The target was Leucine-rich repeats and IQ motif containing 3, from Clupeocephala, or possibly one domain of it. Its site lay across a set of strands, where I46, L93, Y95 and A118 formed a largely nonpolar surface beside the charged K68 and D70. Loops added R45, K72, Q92, T117 and the stretch from N148 to V150.

Target sequence: RCNGNVTSYLFEFFNEKDLKDILMVRLSSLLLKSLDQIGSCRALRICILADNFLTRIEALMECTRLVKLDLKGNQIVQLPDASCWSHLTELQLLYLHDNNISTWNNIKGLSGCLNLTALTLYDTPLSLKKSYRHCLVNSIWSLKALDNFVISDEEIIQKWSLPIRFKAMNQHLCVKIILIC

The starting design was a 67-residue minibinder: MTREELKEEFMENLEDYLKEYEEHGFVVIVVDDLIDIFPPANAPEDFRAIEATKEQFVEALVEVYLN

Predicted starting complex, target first:
């Protein structure tokens, strides 16, 4: 098991003809370096590949039914071109934080994502640029949340008007910070 | 009412609970069994994004209503 290949994990649990029926893949923290035959998963709606060593993601552009794509914590620098992303017409969630994206040219392909609703790019070199948030919001008009916070300037929600349940639910379900000590 | 009966009730009405978040300015995205919820920028400081399955969300609802 020295190659870090998505295909080897897929075939451990599925035969090759069943790949087209897979709706969700979760292969996080598995030292993965290659996406090889993930494109055979034509029905894939949710793909979670967090905390691996991925650098190239073009194979995922064949998964045209994707709605949520989580690639946080990898080594991605360059995203595929807009023509590739335009085929992912159902894509709403894209997590790319904690990657090596450094220039606007690296992400210009995201202009092809017409229905993208939530995006993360924090903890990347790109996120340190002046006017980072402003530039993204004006470049991706479908976006409603960037880096885990709502973009719109809708009326301020006053905390005394929130149901008490919201705070309790957030305490149970919020994204937890993993401390590595 | 048993814990399982509460779970069934909350699951049956899950869309209403999620709509309540949207009504308060949160962005809610549901993909199959997964729920992602993002707080508005002016939410209290300790609010963070939620990533949960529908089952986890309902379990949390049960815990909140029982306590």
């Amino acid at each position: 098991r020295c190659n870090g290949n998505v295909t080897s994990y897929l075939f451990e649990f599925f035969n090759e003809k069943d790949l087209k029926d897979i709706l969700m893949v979760r292969l996080s923290s598995l030292l993965l370096k290659s996406l090889d035959q993930i494109g055979s998963c034509r029905a894939l709606r949710i793909c979670i590949l967090a905390d691996n060593f991925l650098t190239r993601i073009e194979a995922l552009m064949e998964c045209t039914r994707l709605v949520k794509l989580d690639l946080k914590g990898n080594q991605i620098v360059q995203l595929p071109d807009a023509s590739c992303w335009s085929h992912l017409t159902e894509l709403q969630l894209l997590y790319l934080h904690d990657n090596n994206i450094s220039t606007w040219n690296n992400i210009k392909g995201l202009s092809g994502c017409l229905n993208l609703t939530a995006l993360t790019l924090y903890d990347t070199p790109l996120s340190l640029k002046k006017s980072y948030r402003h530039c993204l919001v004006n470049s991706i008009w479908s976006l409603k949340a960037l880096d885990n916070f709502v973009i719109s300037d809708e009326e301020i929600i006053q905390k005394w008007s929130l149901p008490i349940r919201f705070k309790a639910m957030n305490q149970h379900l919020c994204v937890k910070i993993i401390l590595i000590c | 009412m048993t814990r399982e009966e509460l779970k069934e009730e909350f699951m049956e009405n899950l869309e209403d609970y999620l709509k309540e978040y949207e009504e308060h300015g949160f962005v809610v995205i549901v993909v199959d069994d997964l729920i992602d919820i993002f707080p508005p920028a002016n939410a209290p400081e300790d609010f963070r994004a939620i990533e949960a399955t529908k089952e986890q969300f309902v379990e949390a609802l049960v815990e909140v209503y029982l306590n």

The binder laid three strands against this site, while its two helices and some loop residues met a segment near the target's C terminus, from L162 to V175. Every structure and binding outcome here came from computation rather than experiment.

## Mutant 1: D36→E/F38→Y

Judged against the starting design, D36→E/F38→Y diminished predicted binding. On the binder's second strand, D36 had formed a salt bridge with target K68 and a hydrogen bond to Y95, while F38 sat among target L93, Y95, A118, A145 and N148. The mutant could not be placed reliably. Enlarging both side chains may have crowded a close fit, but their effects could not be separated here.

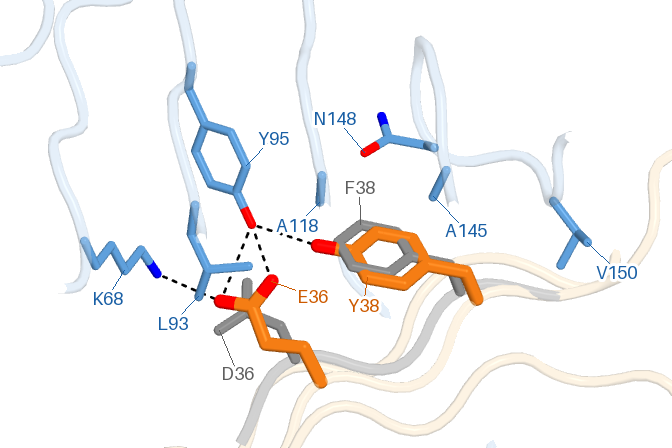
D36→E/F38→Y, with old side chains in gray, new ones in orange, and target residues including K68, L93 and Y95 in blue. In every panel, a dashed line is a polar contact in that particular model; the description keeps to bonds found in a majority of the models.

## Mutant 2: F38→V/L61→Y

For the binder carrying F38→V/L61→Y, modelled association was disfavored relative to the starting design, and no dependable pose emerged. Valine probably could not cover the surface occupied by the F38 ring. However, binder L61, in the second helix, had touched target M169, so the tyrosine may also have contributed.

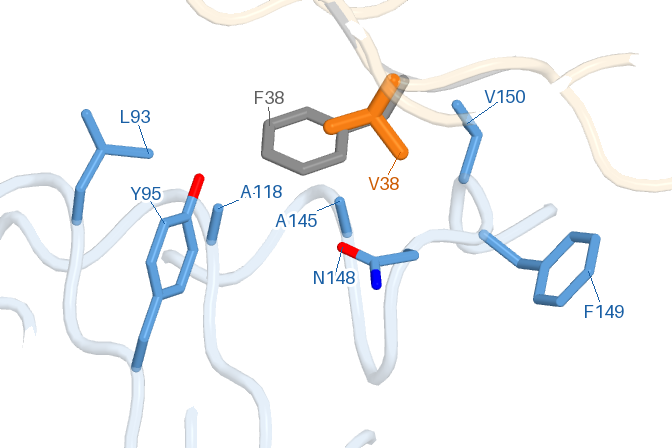
F38→V beside target L93, Y95, A118, A145 and N148.

## Mutant 3: E23→K/I29→V

With E23→K/I29→V swapped in, the binder ended up stronger in prediction, and this became the working design. On the first strand, V29 kept isoleucine's contacts with target L93 and T117 and added Q92, while binder F26 gained target L162. Position 23, in the first helix, had no persistent contact before or after. The smaller branched side chain may have seated the strand better, though a charge effect from the lysine remained possible.

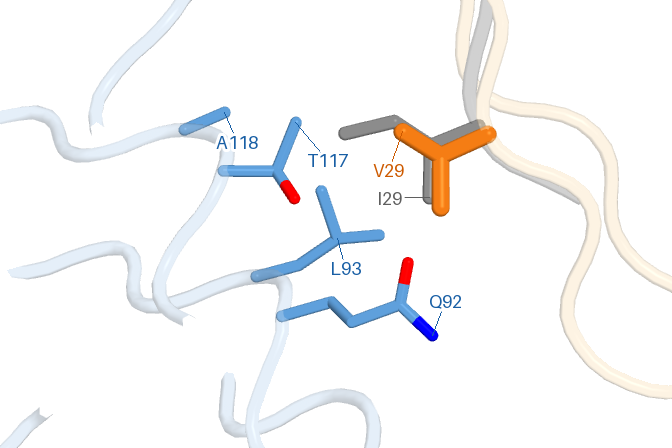
I29→V among target Q92, L93, T117 and A118.

## Mutant 4: Y21→M/D32→F

In a word, the prediction for Y21→M/D32→F was worse. Methionine in the first helix still touched target F166. In the loop, phenylalanine lay against target L23 and R45 but gave up aspartate's salt bridge to that arginine. Losing the charge pair was a plausible cost, which new contacts from binder Y17 and I50 apparently did not repay.

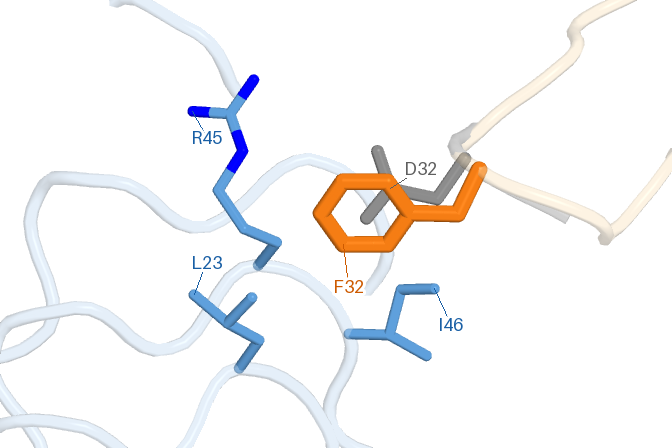
D32→F near target L23, R45 and I46.

## Mutant 5: V31→I

Compared with the working design, V31→I weakened computed binding. This first-strand position kept target I46 and V67 and now reached K68 and L93 as well, but binder V29 lost target Q92 and T117. The extra methyl group seemed to win its contacts by unseating a neighbor.

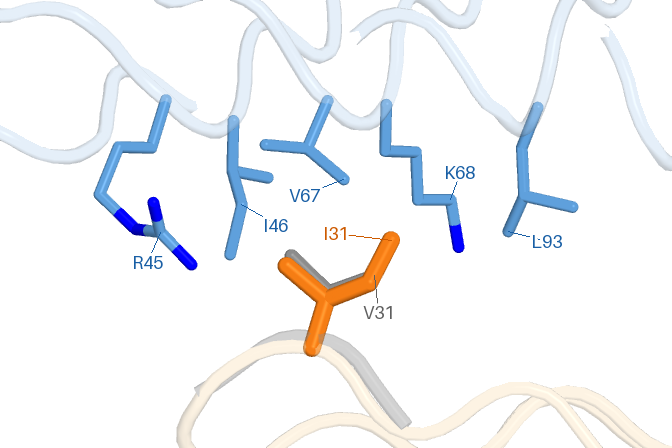
V31→I beside target I46, V67, K68 and L93.

## Mutant 6: E51→R

With E51→R, predicted association was less favorable than for the working design. Glutamate on the third strand had paired with target K68 and K72, despite lying near the acidic D70. Arginine rested against target Y95 and V175 and made neither salt bridge, suggesting that the two lysines set the charge preference here.

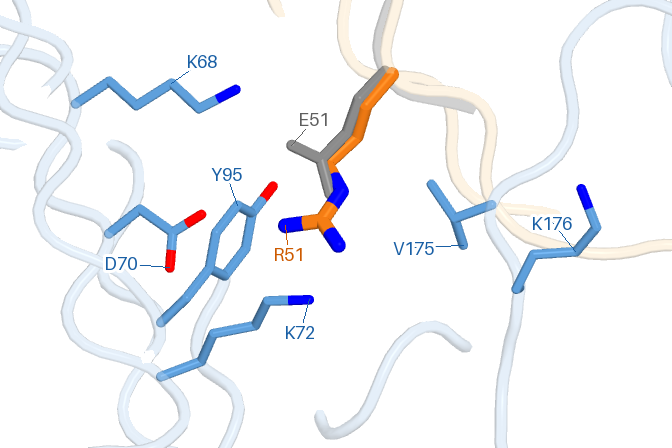
E51→R near target K68, D70, K72, Y95 and V175.

## Mutant 7: A60→L

Swapping in A60→L gave a far stronger predicted binder, which became the working design. Alanine in the second helix had touched target M169, H172 and L173, yet leucine held no steady contact at all. The pose shifted: binder E51 gained target Y95, while binder E20, Y21 and H24 let go of target R165, F166 and L162, respectively. Leucine may have favored a better overall arrangement, but the contacts alone did not explain so large a gain.

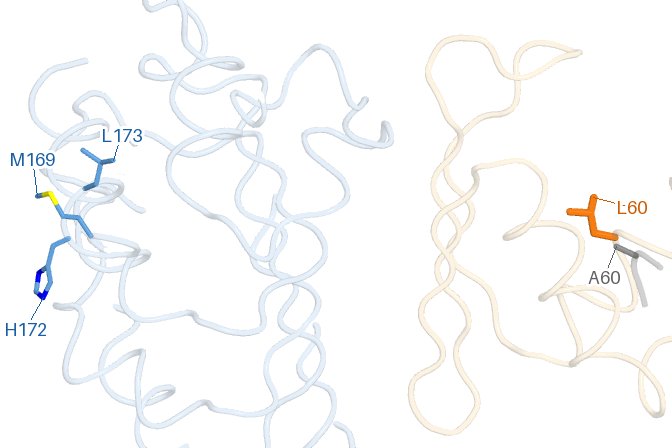
A60→L with target M169, H172 and L173.

## Mutant 8: V29→I/E51→M

Summed up in a word, V29→I/E51→M was computed to be worse. Restoring isoleucine dropped the contact with target Q92, and methionine only grazed target Y95 and N148, without the salt bridges to K68 and K72. The pose moved, and binder D32 picked up target I46. Both losses fitted earlier results, so neither replacement could take sole blame.

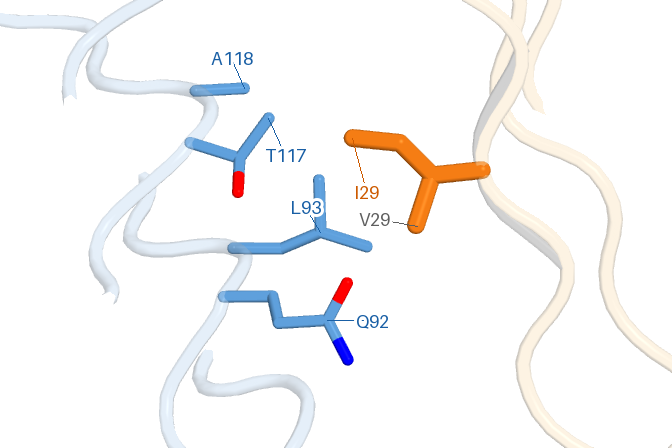
V29→I near target Q92, L93 and T117, with the old binder laid onto the new pose.

## Mutant 9: V29→A/P39→A

Set against the working design, V29→A/P39→A reduced expected binding. A29 retained only target L93 of valine's three partners. In the loop after the second strand, A39 kept the backbone hydrogen bond to target V150 but lost proline's contact with F149. Together the alanines probably buried too little surface.

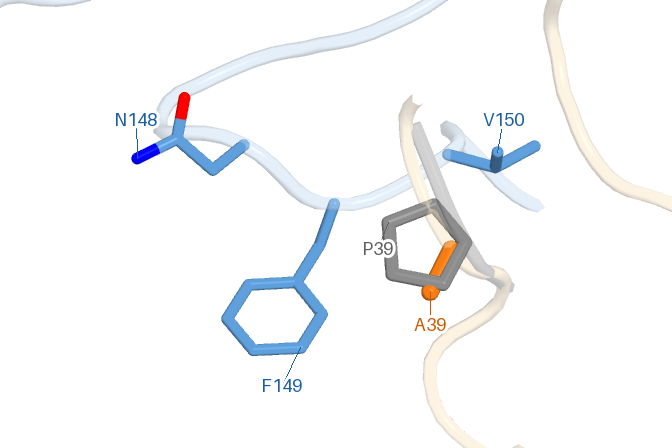
P39→A beside target N148, F149 and V150.

## Mutant 10: R48→K

For the binder carrying R48→K, predicted association was on par with the working design. Neither side chain engaged the target consistently from this loop position, and the positive charge was conserved. The working design kept R48.

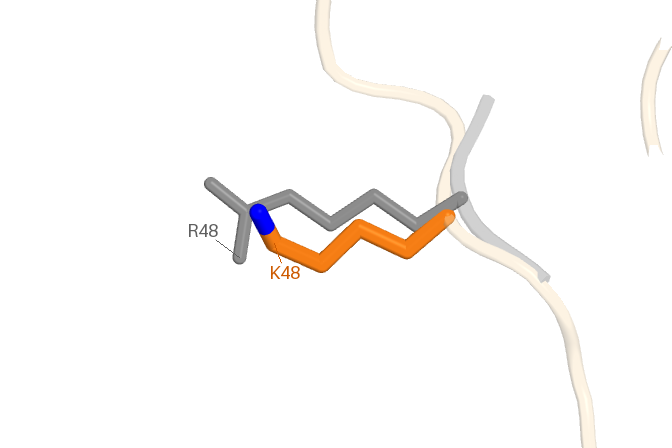
R48→K, with no target residue close enough to draw.

## Mutant 11: V27→Q/V29→W

Once V27→Q/V29→W went in, the modelled binder ended up far weaker. On the first strand, Q27 still met target K144 and V150. W29 lost target Q92 but reached A118 and A145 and hydrogen-bonded to T117, while binder F38 lost target L93. The bulky indole may have intruded on the surface that F38 needed, although the polar glutamine could also have been costly.

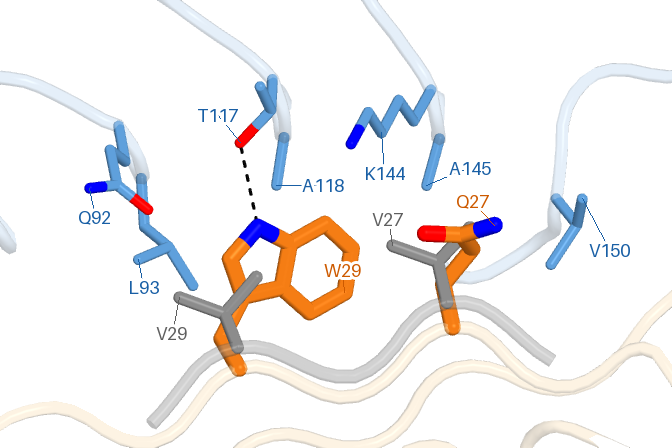
V27→Q/V29→W among target L93, T117, A118, K144, A145 and V150.

## Mutant 12: L34→M

The word for L34→M, as predicted, was neutral. Both side chains touched target I46 from the second strand, so a flexible hydrophobic residue of similar size appeared to do the same job. L34 was retained.

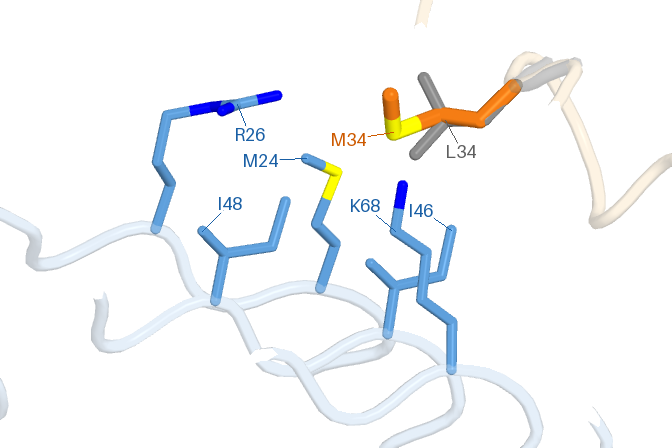
L34→M near target M24, I46 and K68.

## Mutant 13: D32→G/P39→L

Judged against the working design, D32→G/P39→L lowered predicted binding. Glycine surrendered the salt bridge to target R45. Leucine preserved proline's contacts and added a backbone hydrogen bond to target N148, but binder V29 lost target Q92 and T117. Besides removing a charge pair, the replacements may have loosened both loops, since each allows more backbone freedom.

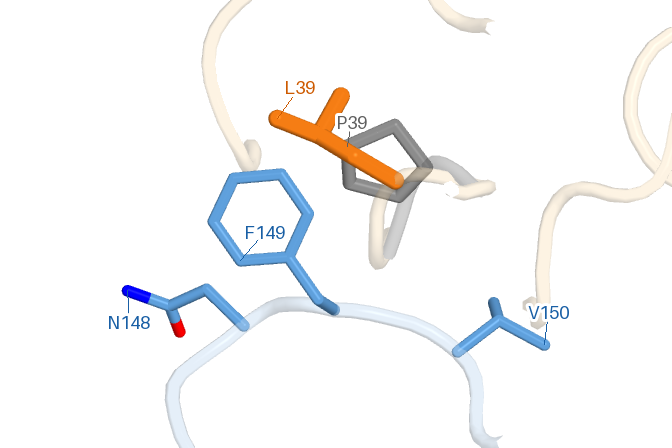
P39→L against target N148, F149 and V150.

## Mutant 14: H24→K

For the binder with H24→K, computed association was favored over the working design, and the replacement was carried forward. By this stage the first-helix histidine had no lasting target contact, and lysine made none either. An effect on helix stability or long-range electrostatics was conceivable, but the contacts offered no explanation.

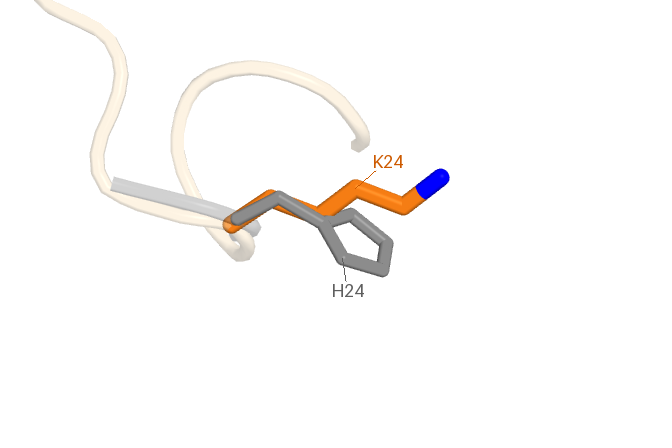
H24→K, with no target residue near enough to be shown.

## Mutant 15: V29→N

Putting in V29→N left a weaker predicted binder. Asparagine stayed against target L93 and T117 and formed a hydrogen bond to Q92. That bond probably did not repay the cost of stripping water from an amide next to a leucine.

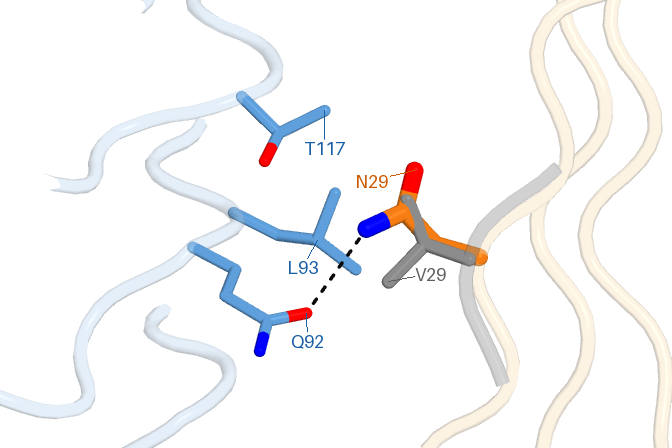
V29→N among target Q92, L93 and T117.

## Mutant 16: P39→D

Put briefly, the prediction for P39→D was far worse. Proline had rested on target F149 while its backbone bonded to V150, and the aspartate mutant yielded no trustworthy placement. A charge beside that nonpolar patch, together with the loss of proline's rigidity, was a likely cause.

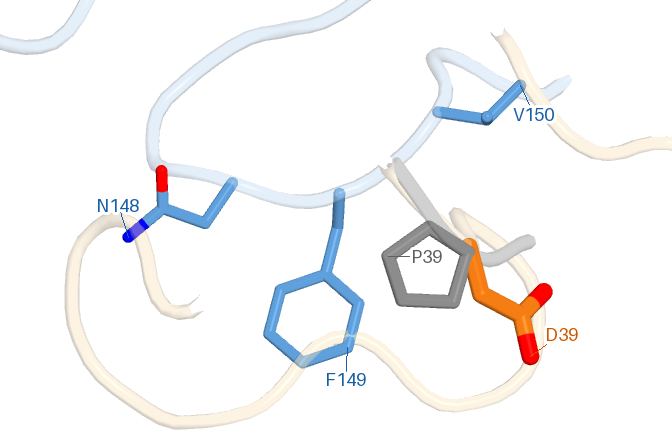
P39→D near target N148, F149 and V150, with the mutant laid onto the earlier design's pose.

## Mutant 17: V27→T/V29→H

Relative to the working design, V27→T/V29→H greatly diminished modelled binding. T27 kept target V150 but lost K144. H29 touched target L93 and hydrogen-bonded to T117, but lost Q92. Although their shares were unknown, the pair again suggested that this face of the first strand tolerated polar groups poorly.

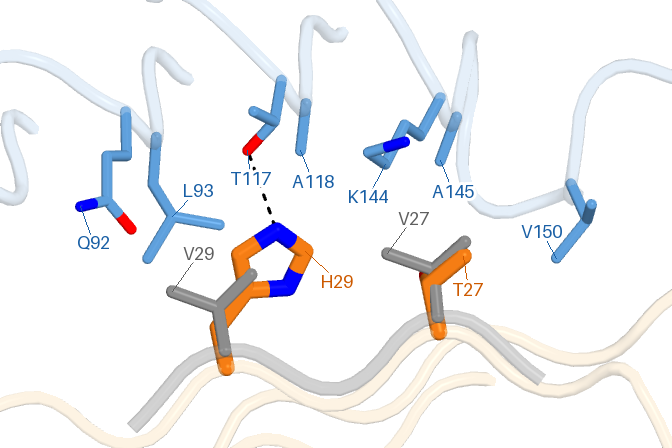
V27→T/V29→H near target Q92, L93, T117, K144 and V150.

## Mutant 18: D36→E

With D36→E alone, predicted association was strongly disfavored relative to the working design. Glutamate kept the salt bridge to target K68 and the hydrogen bond to Y95. Around it, however, binder F38 and E51 both lost target Y95, and E51 lost its salt bridge to target K72. One extra methylene seemed to preserve the local bonds at the expense of the surrounding network.

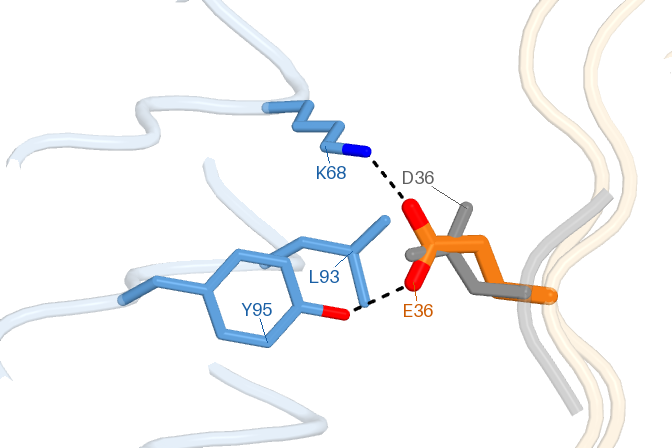
D36→E beside target K68, L93 and Y95.

## The final design and what the target favored

The best design carried E23→K/H24→K/I29→V/A60→L. It had a confidently modelled interface and was predicted to bind far better than the start.

Final sequence: MTREELKEEFMENLEDYLKEYEKKGFVVVVVDDLIDIFPPANAPEDFRAIEATKEQFVELLVEVYLN

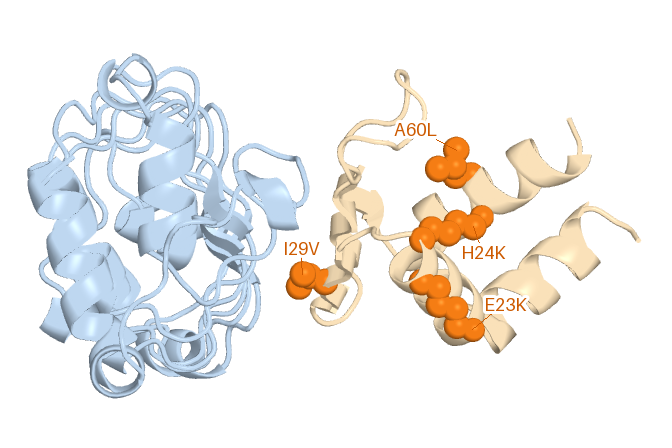
The final complex, with the target in pale blue, the binder in pale orange, and side chains that differ from the start as orange spheres.

The final interface rested on the binder's strands and adjoining loops. Its helices had no steady target contacts, although replacements at 24 and 60 had each improved predicted binding.

Along the first strand, the predictions favored compact, branched hydrophobic residues: V27 against target K144 and V150, V29 against target Q92, L93 and T117, and V31 against target I46 and V67. Binder position 34 accepted leucine or methionine. The favored designs also kept F38 over target L93 and Y95, though it was never replaced alone, and P39 against target F149.

Around this nonpolar center, the predictions favored acids facing the target's basic residues: D32 for target R45, the short D36 for target K68, and E51 for target K68 and K72. They argued against removing those charges, lengthening binder residues 31 or 36, putting an acid at 39, or making 29 tiny, bulky or polar. Extra contacts at one position were a poor trade when they came with the loss of a neighbor's fit.